Designing a minibinder against a PemK/MazF family toxin

The target is a type II toxin-antitoxin system PemK/MazF family toxin from Fibrella.

Target sequence: MRHRRRRLPARSALPPHLSSVAEPLQEGDIAIGFIQQSDGSHKRRPVLLLRQMPVGPSIWHGDFLVCGISTQLRQAVAGFDEVLQPTAENQLRATSVVRLSNLITLPDTDIGRTIGFISSALHADLLQRLVRYLTAT

Starting binder: NEEEERRNEIYKELAGEIDKKLSKILKKFKELYPQKSDDEDFAFPKEIFERFIKLFKRYIKKAGFTEKQKKFLEKLIKKYENKVNAILKKRQ

Co-folded model of the target and the binder:
């Protein structure tokens, strides 16, 4: 069972490696993403924060690699995607699919507050599935 | 000195980051207004905006900047707050 995530205390960030926010977005979080469509409209979708993207020359980096979460269970790719039941930790309202092939890079200005999270064990497993797939010969 | 140079680096980077993040969020408000007017349409970008305002204000308070640097950063934030608040008021 993943230990309950704790907010970073409000203390000095010296040396200021400040990628943190007032309620920091963390890998393994579930949040609502603000996804721009090709017609310029926006849709709000639940996403899983898979990895924070590599830090550039700025000390302020907020891009995340995310994947979509859907209640359309027929979208699940067996043996690859993860089907999640609602829990107190993930705060999902219904059985959902974490769609690992639905990969998007979102800036933190397009990600809302964290609404839930998955266990660190599950998060690590999902990352390993992606690595295995991407590096398969 | 070394500490002053590092503080000035962080100050410049923070000023750039405030401008970058808040201008991106302001663009979302401009894309919604005037086509949308309901509170629900603006709730999500408003939540994100408030989160970054809190973050930047907290950092300015704790980072040990000079009073001149603090005043500049606070004025920069206020510029964006005024623009967002003007849009939020107009949609009523």
């Amino acid at each position: 069972m993943r230990h309950r995530r704790r907010r970073l205390p409000a203390r000095s960030a010296l040396p200021p490696h400040l990628s943190s926010v007032a309620e920091p977005l963390q890998e393994g979080d579930i949040a609502i993403g603000f996804i721009q469509q090709s017609d310029g409209s926006h849709k709000r979708r639940p996403v899983l924060l898979l990895r924070q993207m590599p830090v550039g020359p700025s000390i302020w980096h907020g891009d995340f690699l995310v994947c979509g979460i859907s209640t359309q269970l027929r979208q699940a790719v067996a043996g690859f995607d993860e089907v999640l039941q609602p829990t107190a930790e993930n705060q999902l309202r219904a059985t959902s699919v974490v769609r690992l092939s639905n990969l998007i890079t979102l800036p933190d200005t397009d990600i809302g507050r964290t609404i839930g999270f998955i266990s660190s064990a599950l998060h690590a497993d999902l990352l390993q599935r992606l690595v295995r797939y991407l590096t398969a010969t | 000195n070394e500490e002053e140079e590092r503080r000035n680096e962080i100050y410049k980077e923070l000023a750039g980051e405030i401008d970058k993040k808040l201008s991106k969020i302001l663009k979302k408000f401009k894309e919604l207004y005037p086509q949308k007017s309901d509170d629900e349409d603006f709730a999500f970008p408003k939540e994100i905006f408030e989160r970054f305002i809190k973050l930047f204000k907290r950092y300015i308070k704790k980072a040990g900047f000079t009073e001149k640097q603090k005043k500049f950063l606070e004025k920069l934030i206020k510029k964006y707050e005024n623009k967002v608040n003007a849009i939020l008021k107009k949609r009523q």

Nothing here was measured in a laboratory: every structure and every outcome is a computer prediction.

Step 1. What happens with arginine in place of both Lys28 and Glu31, in the binder's first helix? Prediction: The variant ranks level with the starting design, which remains the incumbent, or best so far. Like the lysine, Arg28 rests on target Phe34 and forms a salt bridge with Asp110, and it adds a hydrogen bond to the Thr109 backbone. Glu31 only grazed target His42, and Arg31 finds no steady partner. Keeping the positive charge at 28 may be what matters.

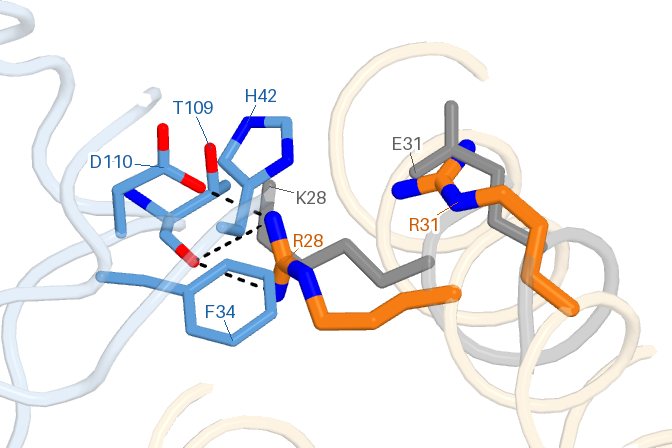
Arginines at binder positions 28 and 31 with target Phe34, His42, Thr109 and Asp110; old side chains are gray, new ones orange and target residues blue. Throughout, dashed lines are the polar contacts of just the one model drawn; the text counts only contacts that most of the models share.

Step 2. How does glutamine fare in place of Ile25, in the first helix? Prediction: It ranks worse and is dropped. Both side chains lie against target Thr109, but a polar amide probably suits the threonine's methyl group less well. Elsewhere, binder Glu17 gains a hydrogen bond to target Ser58, while binder Glu47 loses its hold on target Arg113.

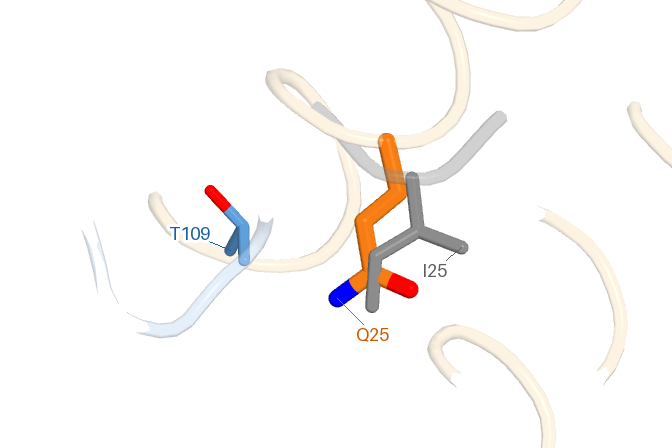
Glutamine in place of binder Ile25, with target Thr109.

Step 3. What does histidine do in place of Phe52, in the second helix? Prediction: It comes out ahead, and this design becomes the incumbent. Phenylalanine only packed against target Asp108 and Thr109. Histidine keeps that packing and hydrogen-bonds to Asp108, so a ring with polar atoms seems better matched to this polar loop. The backbone of binder Asp41 also gains a hydrogen bond to target Arg44.

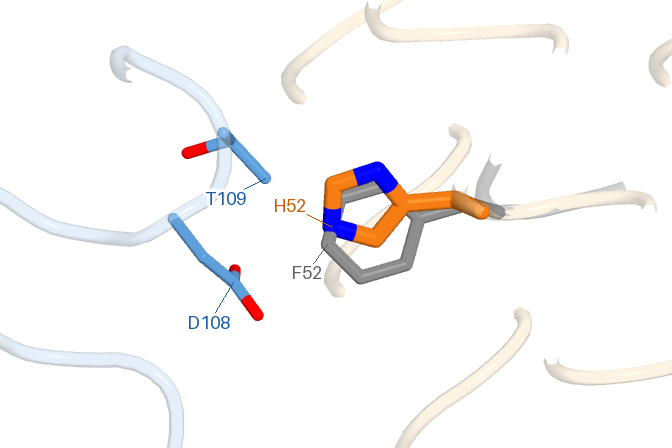
Histidine in place of binder Phe52, with target Asp108 and Thr109.

Step 4. What follows from arginine in place of Glu47 and glutamate in place of His52, both in the second helix? Prediction: The pair ranks far worse and is discarded. Glu47 lay against target Arg113 and bonded to its backbone, while His52 bonded to target Asp108. The variant has no reliable placement on the target. Each substitution could bring like charges together, but their effects cannot be separated.

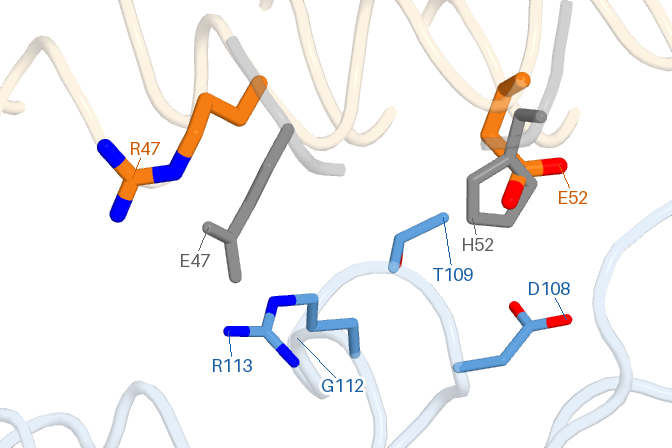
Arginine at binder position 47 and glutamate at 52, with target Asp108, Thr109, Gly112 and Arg113.

Step 5. What is the effect of leucine in place of Lys28? Prediction: It is expected to weaken binding greatly, so lysine stays. The salt bridge to target Asp110 is impossible for an uncharged side chain, and the model cannot settle on a bound arrangement. That charge pair may help anchor the first helix.

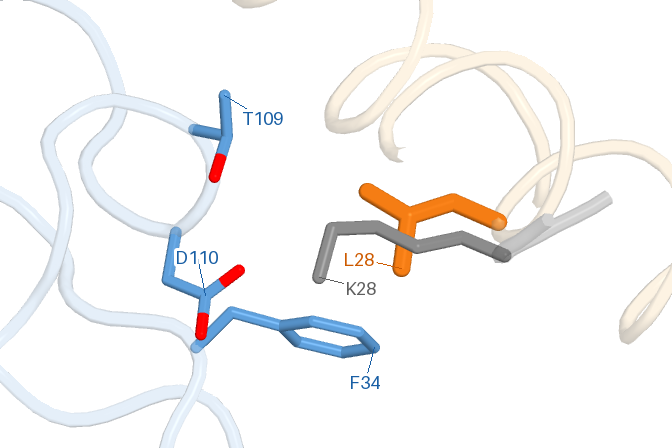
Leucine in place of binder Lys28, with target Phe34, Thr109 and Asp110.

Step 6. How does the first helix respond to tyrosine in place of Arg6 and phenylalanine in place of Glu13? Prediction: The design falls behind the incumbent and is set aside. Arg6 had no steady partner, and Glu13 only brushed target Pro57, Ile59 and Trp60. Tyr6 now meets target Pro15, and Phe13 sits against Ser58 and Ile59. This added packing does not explain the decline.

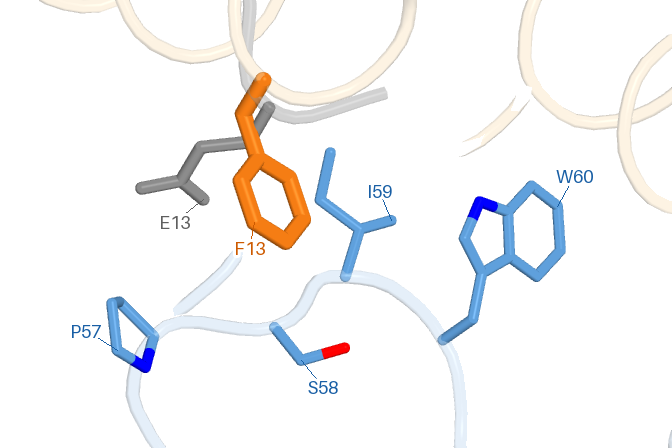
Phenylalanine in place of binder Glu13, with target Pro57, Ser58, Ile59 and Trp60.

Step 7. What about glutamine in place of Leu14 in the first helix, with valine in place of Ile48 in the second? Prediction: The ranking hardly moves, and neither is kept. Gln14 lies against target Trp60 as leucine did. The shorter Val48 keeps target Thr109 but loses Ile111 and Gly112. The binder shifts, bringing its Ile18 onto target Trp60 and its Phe44 onto Asp110 and Ile111, which may compensate.

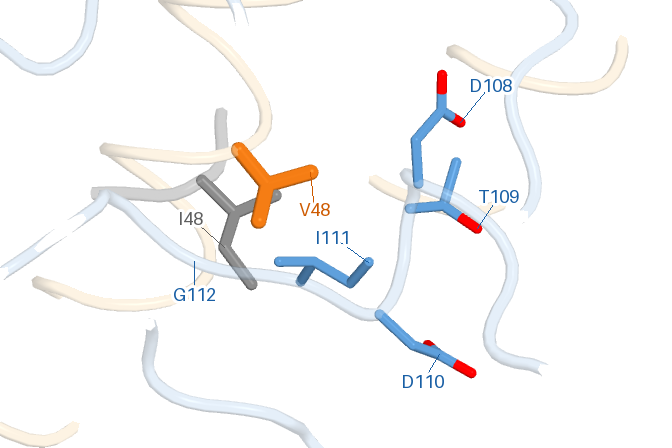
Valine in place of binder Ile48, with the target stretch from Asp108 to Gly112.

Step 8. What comes of asparagine in place of Glu31? Prediction: The two designs rank about equally, and the incumbent stands. Neither side chain holds steadily to the target, so removing this charge seems to matter little.

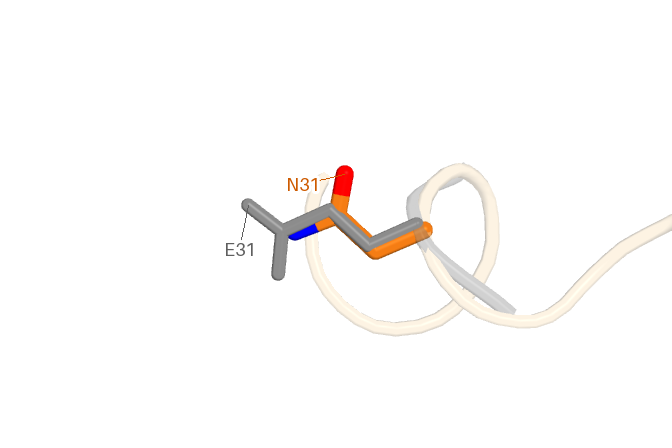
Asparagine in place of binder Glu31, with no target residue near enough to draw.

Step 9. How does glutamate do in place of Lys28? Prediction: It comes out far behind and is not kept. No dependable bound structure emerges. Where lysine paired with target Asp110, glutamate would set one negative charge against another, which fits a need for positive charge here.

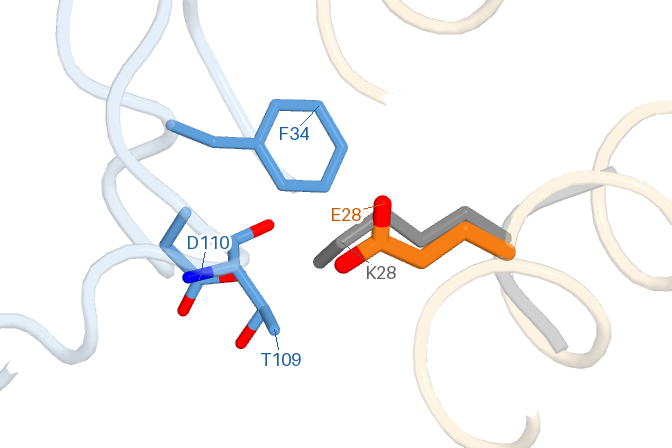
Glutamate in place of binder Lys28, overlaid on the earlier design's pose, with target Phe34, Thr109 and Asp110.

Step 10. What happens with methionine in place of Ala63, in the second helix? Prediction: It ties with the incumbent, and alanine stays. Alanine sat against target Leu18, whereas methionine merely skims Ile59, and binder Tyr59 loses touch with target Leu14. The longer side chain apparently finds no pocket to fill.

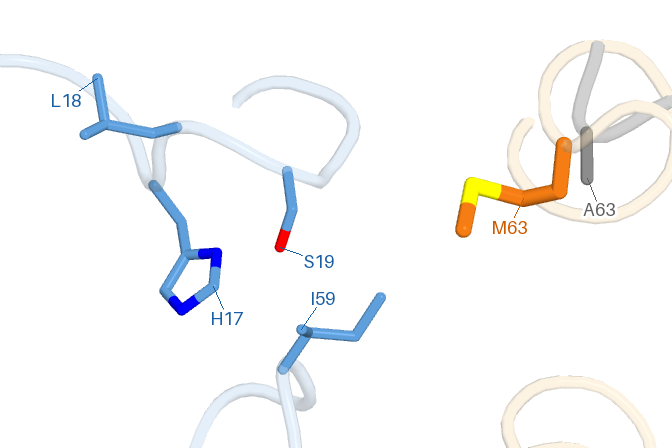
Methionine in place of binder Ala63, with target His17, Leu18, Ser19 and Ile59.

Step 11. What is the result of histidine in place of Gln35, in the binder's loop, and methionine in place of Arg51, in the second helix? Prediction: The pair is expected to stabilize the complex, and both are carried forward in a new incumbent. Position 35 has no steady target contact before or after. Arg51 packed against target Pro24 and Leu25 and bonded to the backbone of Asp108, Ile111 and Gly112. Methionine gives up those bonds, keeps the packing and extends it to Gly112 and Arg113. Binder Tyr59 gains a hydrogen bond to target Glu23, and the binder's Ala63 backbone gains one to target His17. A flexible nonpolar chain plausibly suits the proline and leucine, though neither substitution is tried alone.

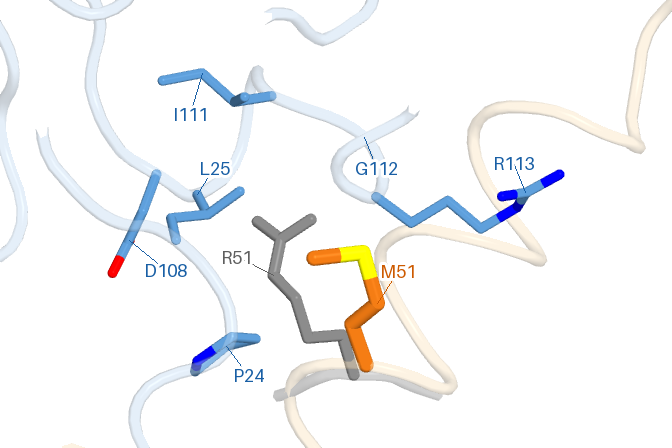
Methionine in place of binder Arg51, with target Pro24, Leu25, Asp108, Ile111, Gly112 and Arg113.

Step 12. How does leucine in place of Lys28 fare in this incumbent? Prediction: It again ranks far worse and is dropped. This time leucine is modelled against target Phe34, but the salt bridge to Asp110 is gone. Binder Ile10, Asp41 and Met51 lose their contacts with target Pro15, Arg44 and Pro24, respectively. Neither the new packing nor a new salt bridge from binder Glu47 to target Arg113 appears to make up the loss.

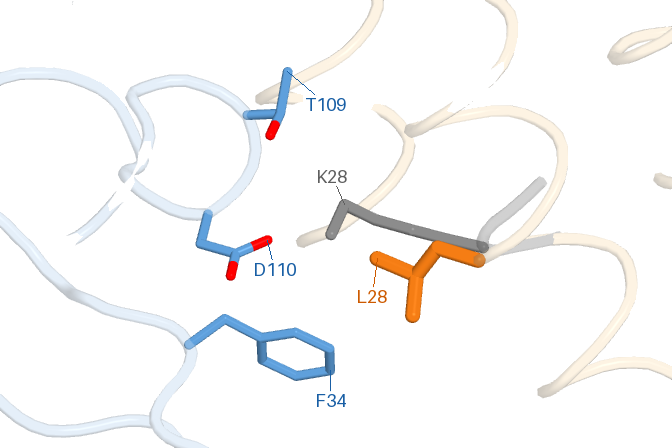
Leucine in place of binder Lys28, with target Phe34, Thr109 and Asp110.

Step 13. What does glutamine do in place of Ser37, in the binder's loop? Prediction: The ranking is essentially unchanged, so serine stays. Both polar side chains lack a lasting target contact, which probably explains the tie.

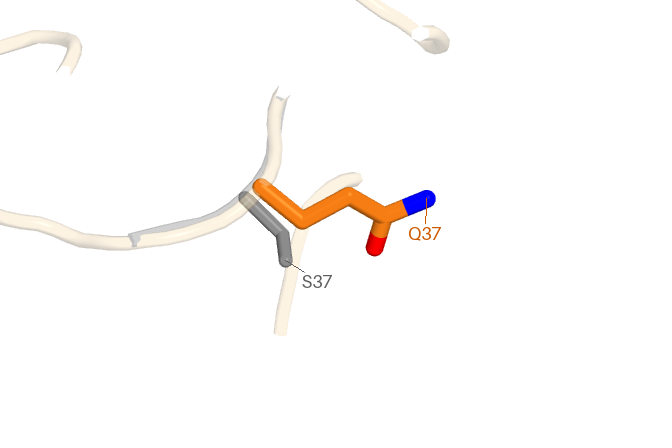
Glutamine in place of binder Ser37, with no target residue in drawing range.

Step 14. What follows from valine in place of Ile53, in the second helix? Prediction: It comes out even and is not adopted. Although next to binder His52, this position engages the target with neither residue, and losing a carbon seems to be tolerated.

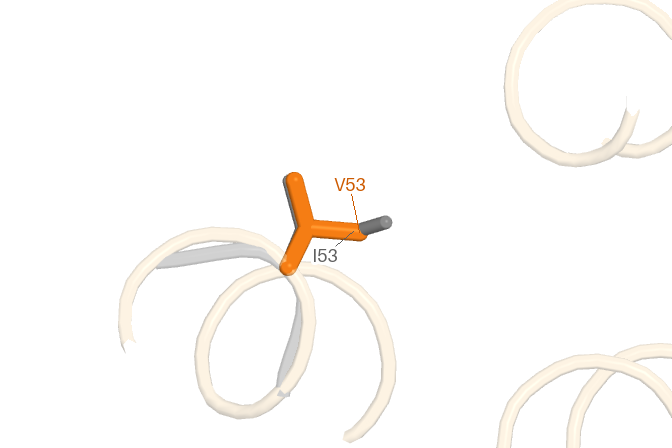
Valine in place of binder Ile53, with no target residue close enough to show.

Step 15. What is the effect of arginine in place of Lys21, in the first helix? Prediction: It is expected to weaken binding, so lysine remains. Lysine forms a salt bridge with target Asp108, bonds to the Trp60 backbone and leans on Thr109. Arginine does all of this and also packs against Trp60. The contacts leave the decline unexplained, though the broader arginine tip may fit less comfortably.

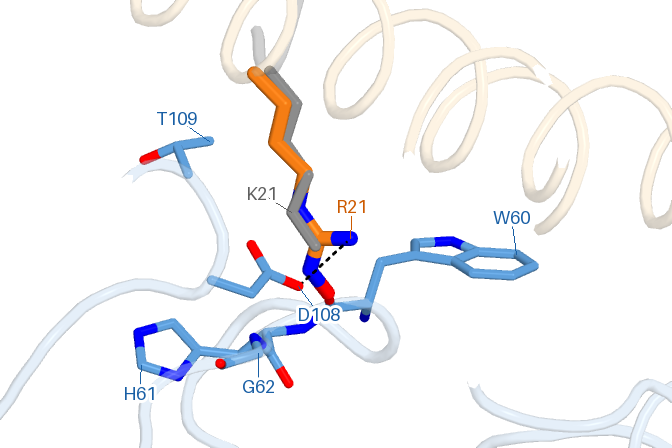
Arginine in place of binder Lys21, with target Trp60, His61, Gly62, Asp108 and Thr109.

Step 16. And arginine in place of Lys24, in the same helix? Prediction: It ranks alongside the incumbent, which is retained. Lysine grazed target Pro107 and Thr109, while arginine settles against Thr109. The charge is the same, and the closer contact brings no evident benefit.

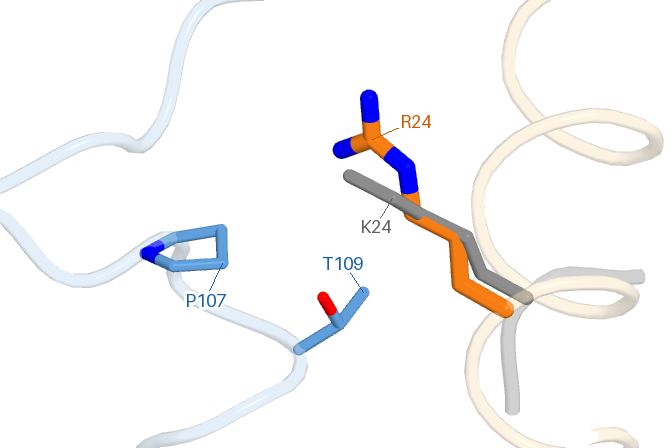
Arginine in place of binder Lys24, with target Pro107 and Thr109.

Step 17. How does leucine fare in place of Ile10, early in the first helix? Prediction: It is neither ahead nor behind, and isoleucine stays. Isoleucine rests on target Pro15, and leucine reaches Leu18 and Trp60 as well. Either nonpolar shape seems adequate for this hydrophobic patch.

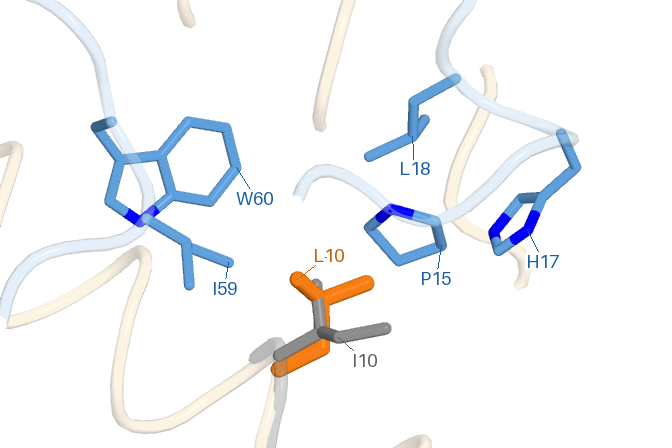
Leucine in place of binder Ile10, with target Pro15, His17, Leu18, Ile59 and Trp60.

Step 18. What happens with tyrosine in place of Lys21? Prediction: It ranks far worse and is discarded, with no trustworthy placement on the target. Tyrosine cannot reproduce the salt bridge to target Asp108, and its ring may crowd the space by Trp60. Together with step 15, this suggests the site prefers a side chain both positive and slender.

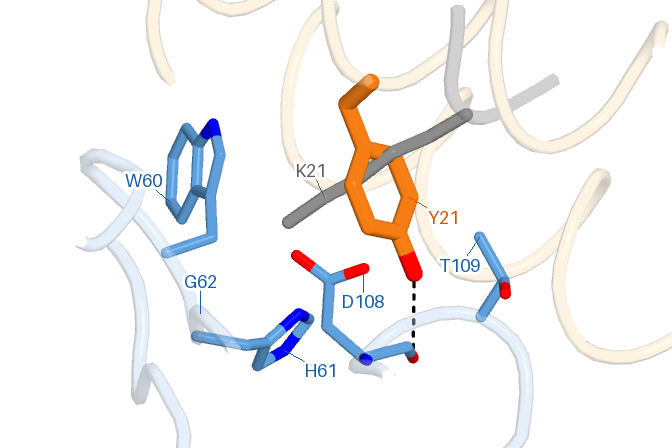
Tyrosine in place of binder Lys21, with target Trp60, His61, Gly62, Asp108 and Thr109.

The best design overall comes from step 11, with histidine in place of Phe52, histidine in place of Gln35 and methionine in place of Arg51. It ranks far better than the start, and its interface is predicted with confidence.

Final binder: NEEEERRNEIYKELAGEIDKKLSKILKKFKELYPHKSDDEDFAFPKEIFEMHIKLFKRYIKKAGFTEKQKKFLEKLIKKYENKVNAILKKRQ

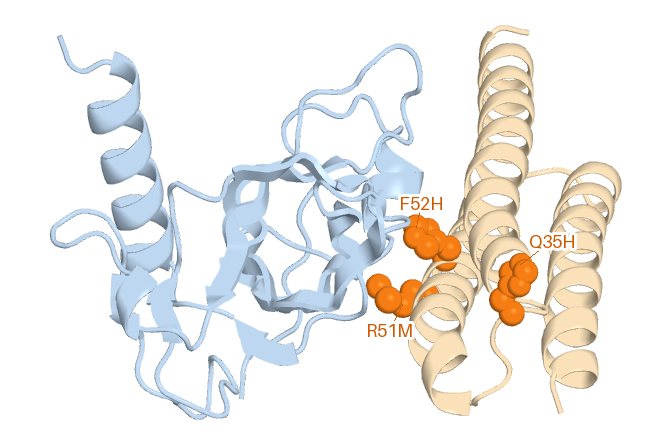
The final complex, with the target pale blue, the binder pale orange and the side chains that differ from the start as orange spheres.

What does this target want from a binder? The predictions favor positive charges facing its acidic loop: lysine at binder position 21 for target Asp108, and lysine or perhaps arginine at 28 for Asp110. Along that same loop they favor nonpolar isoleucine at 25 against target Thr109 and a hydrogen-bonding histidine at 52 beside Asp108. Methionine at 51, against target Pro24 and Leu25, belongs to the best design, though its own contribution is not isolated.

The rest of the modelled interface relies largely on packing. Binder Phe44 covers target Ile32, Gly33 and Phe34, binder Ile48 lies along target Thr109 to Ile111, and binder Glu47 holds target Arg113. Binder Leu14, Glu17 and Tyr59 meet target Trp60, with the tyrosine also bonding to Glu23.

The predictions argue against leucine or glutamate at binder position 28, bulkier residues at 21, glutamine at 25, and the pairings of Arg47 with Glu52 and Tyr6 with Phe13. The substitutions tried at 31, 37 and 53, which make no steady target contact, offer no predicted gain, and extra packing alone is no guarantee of one.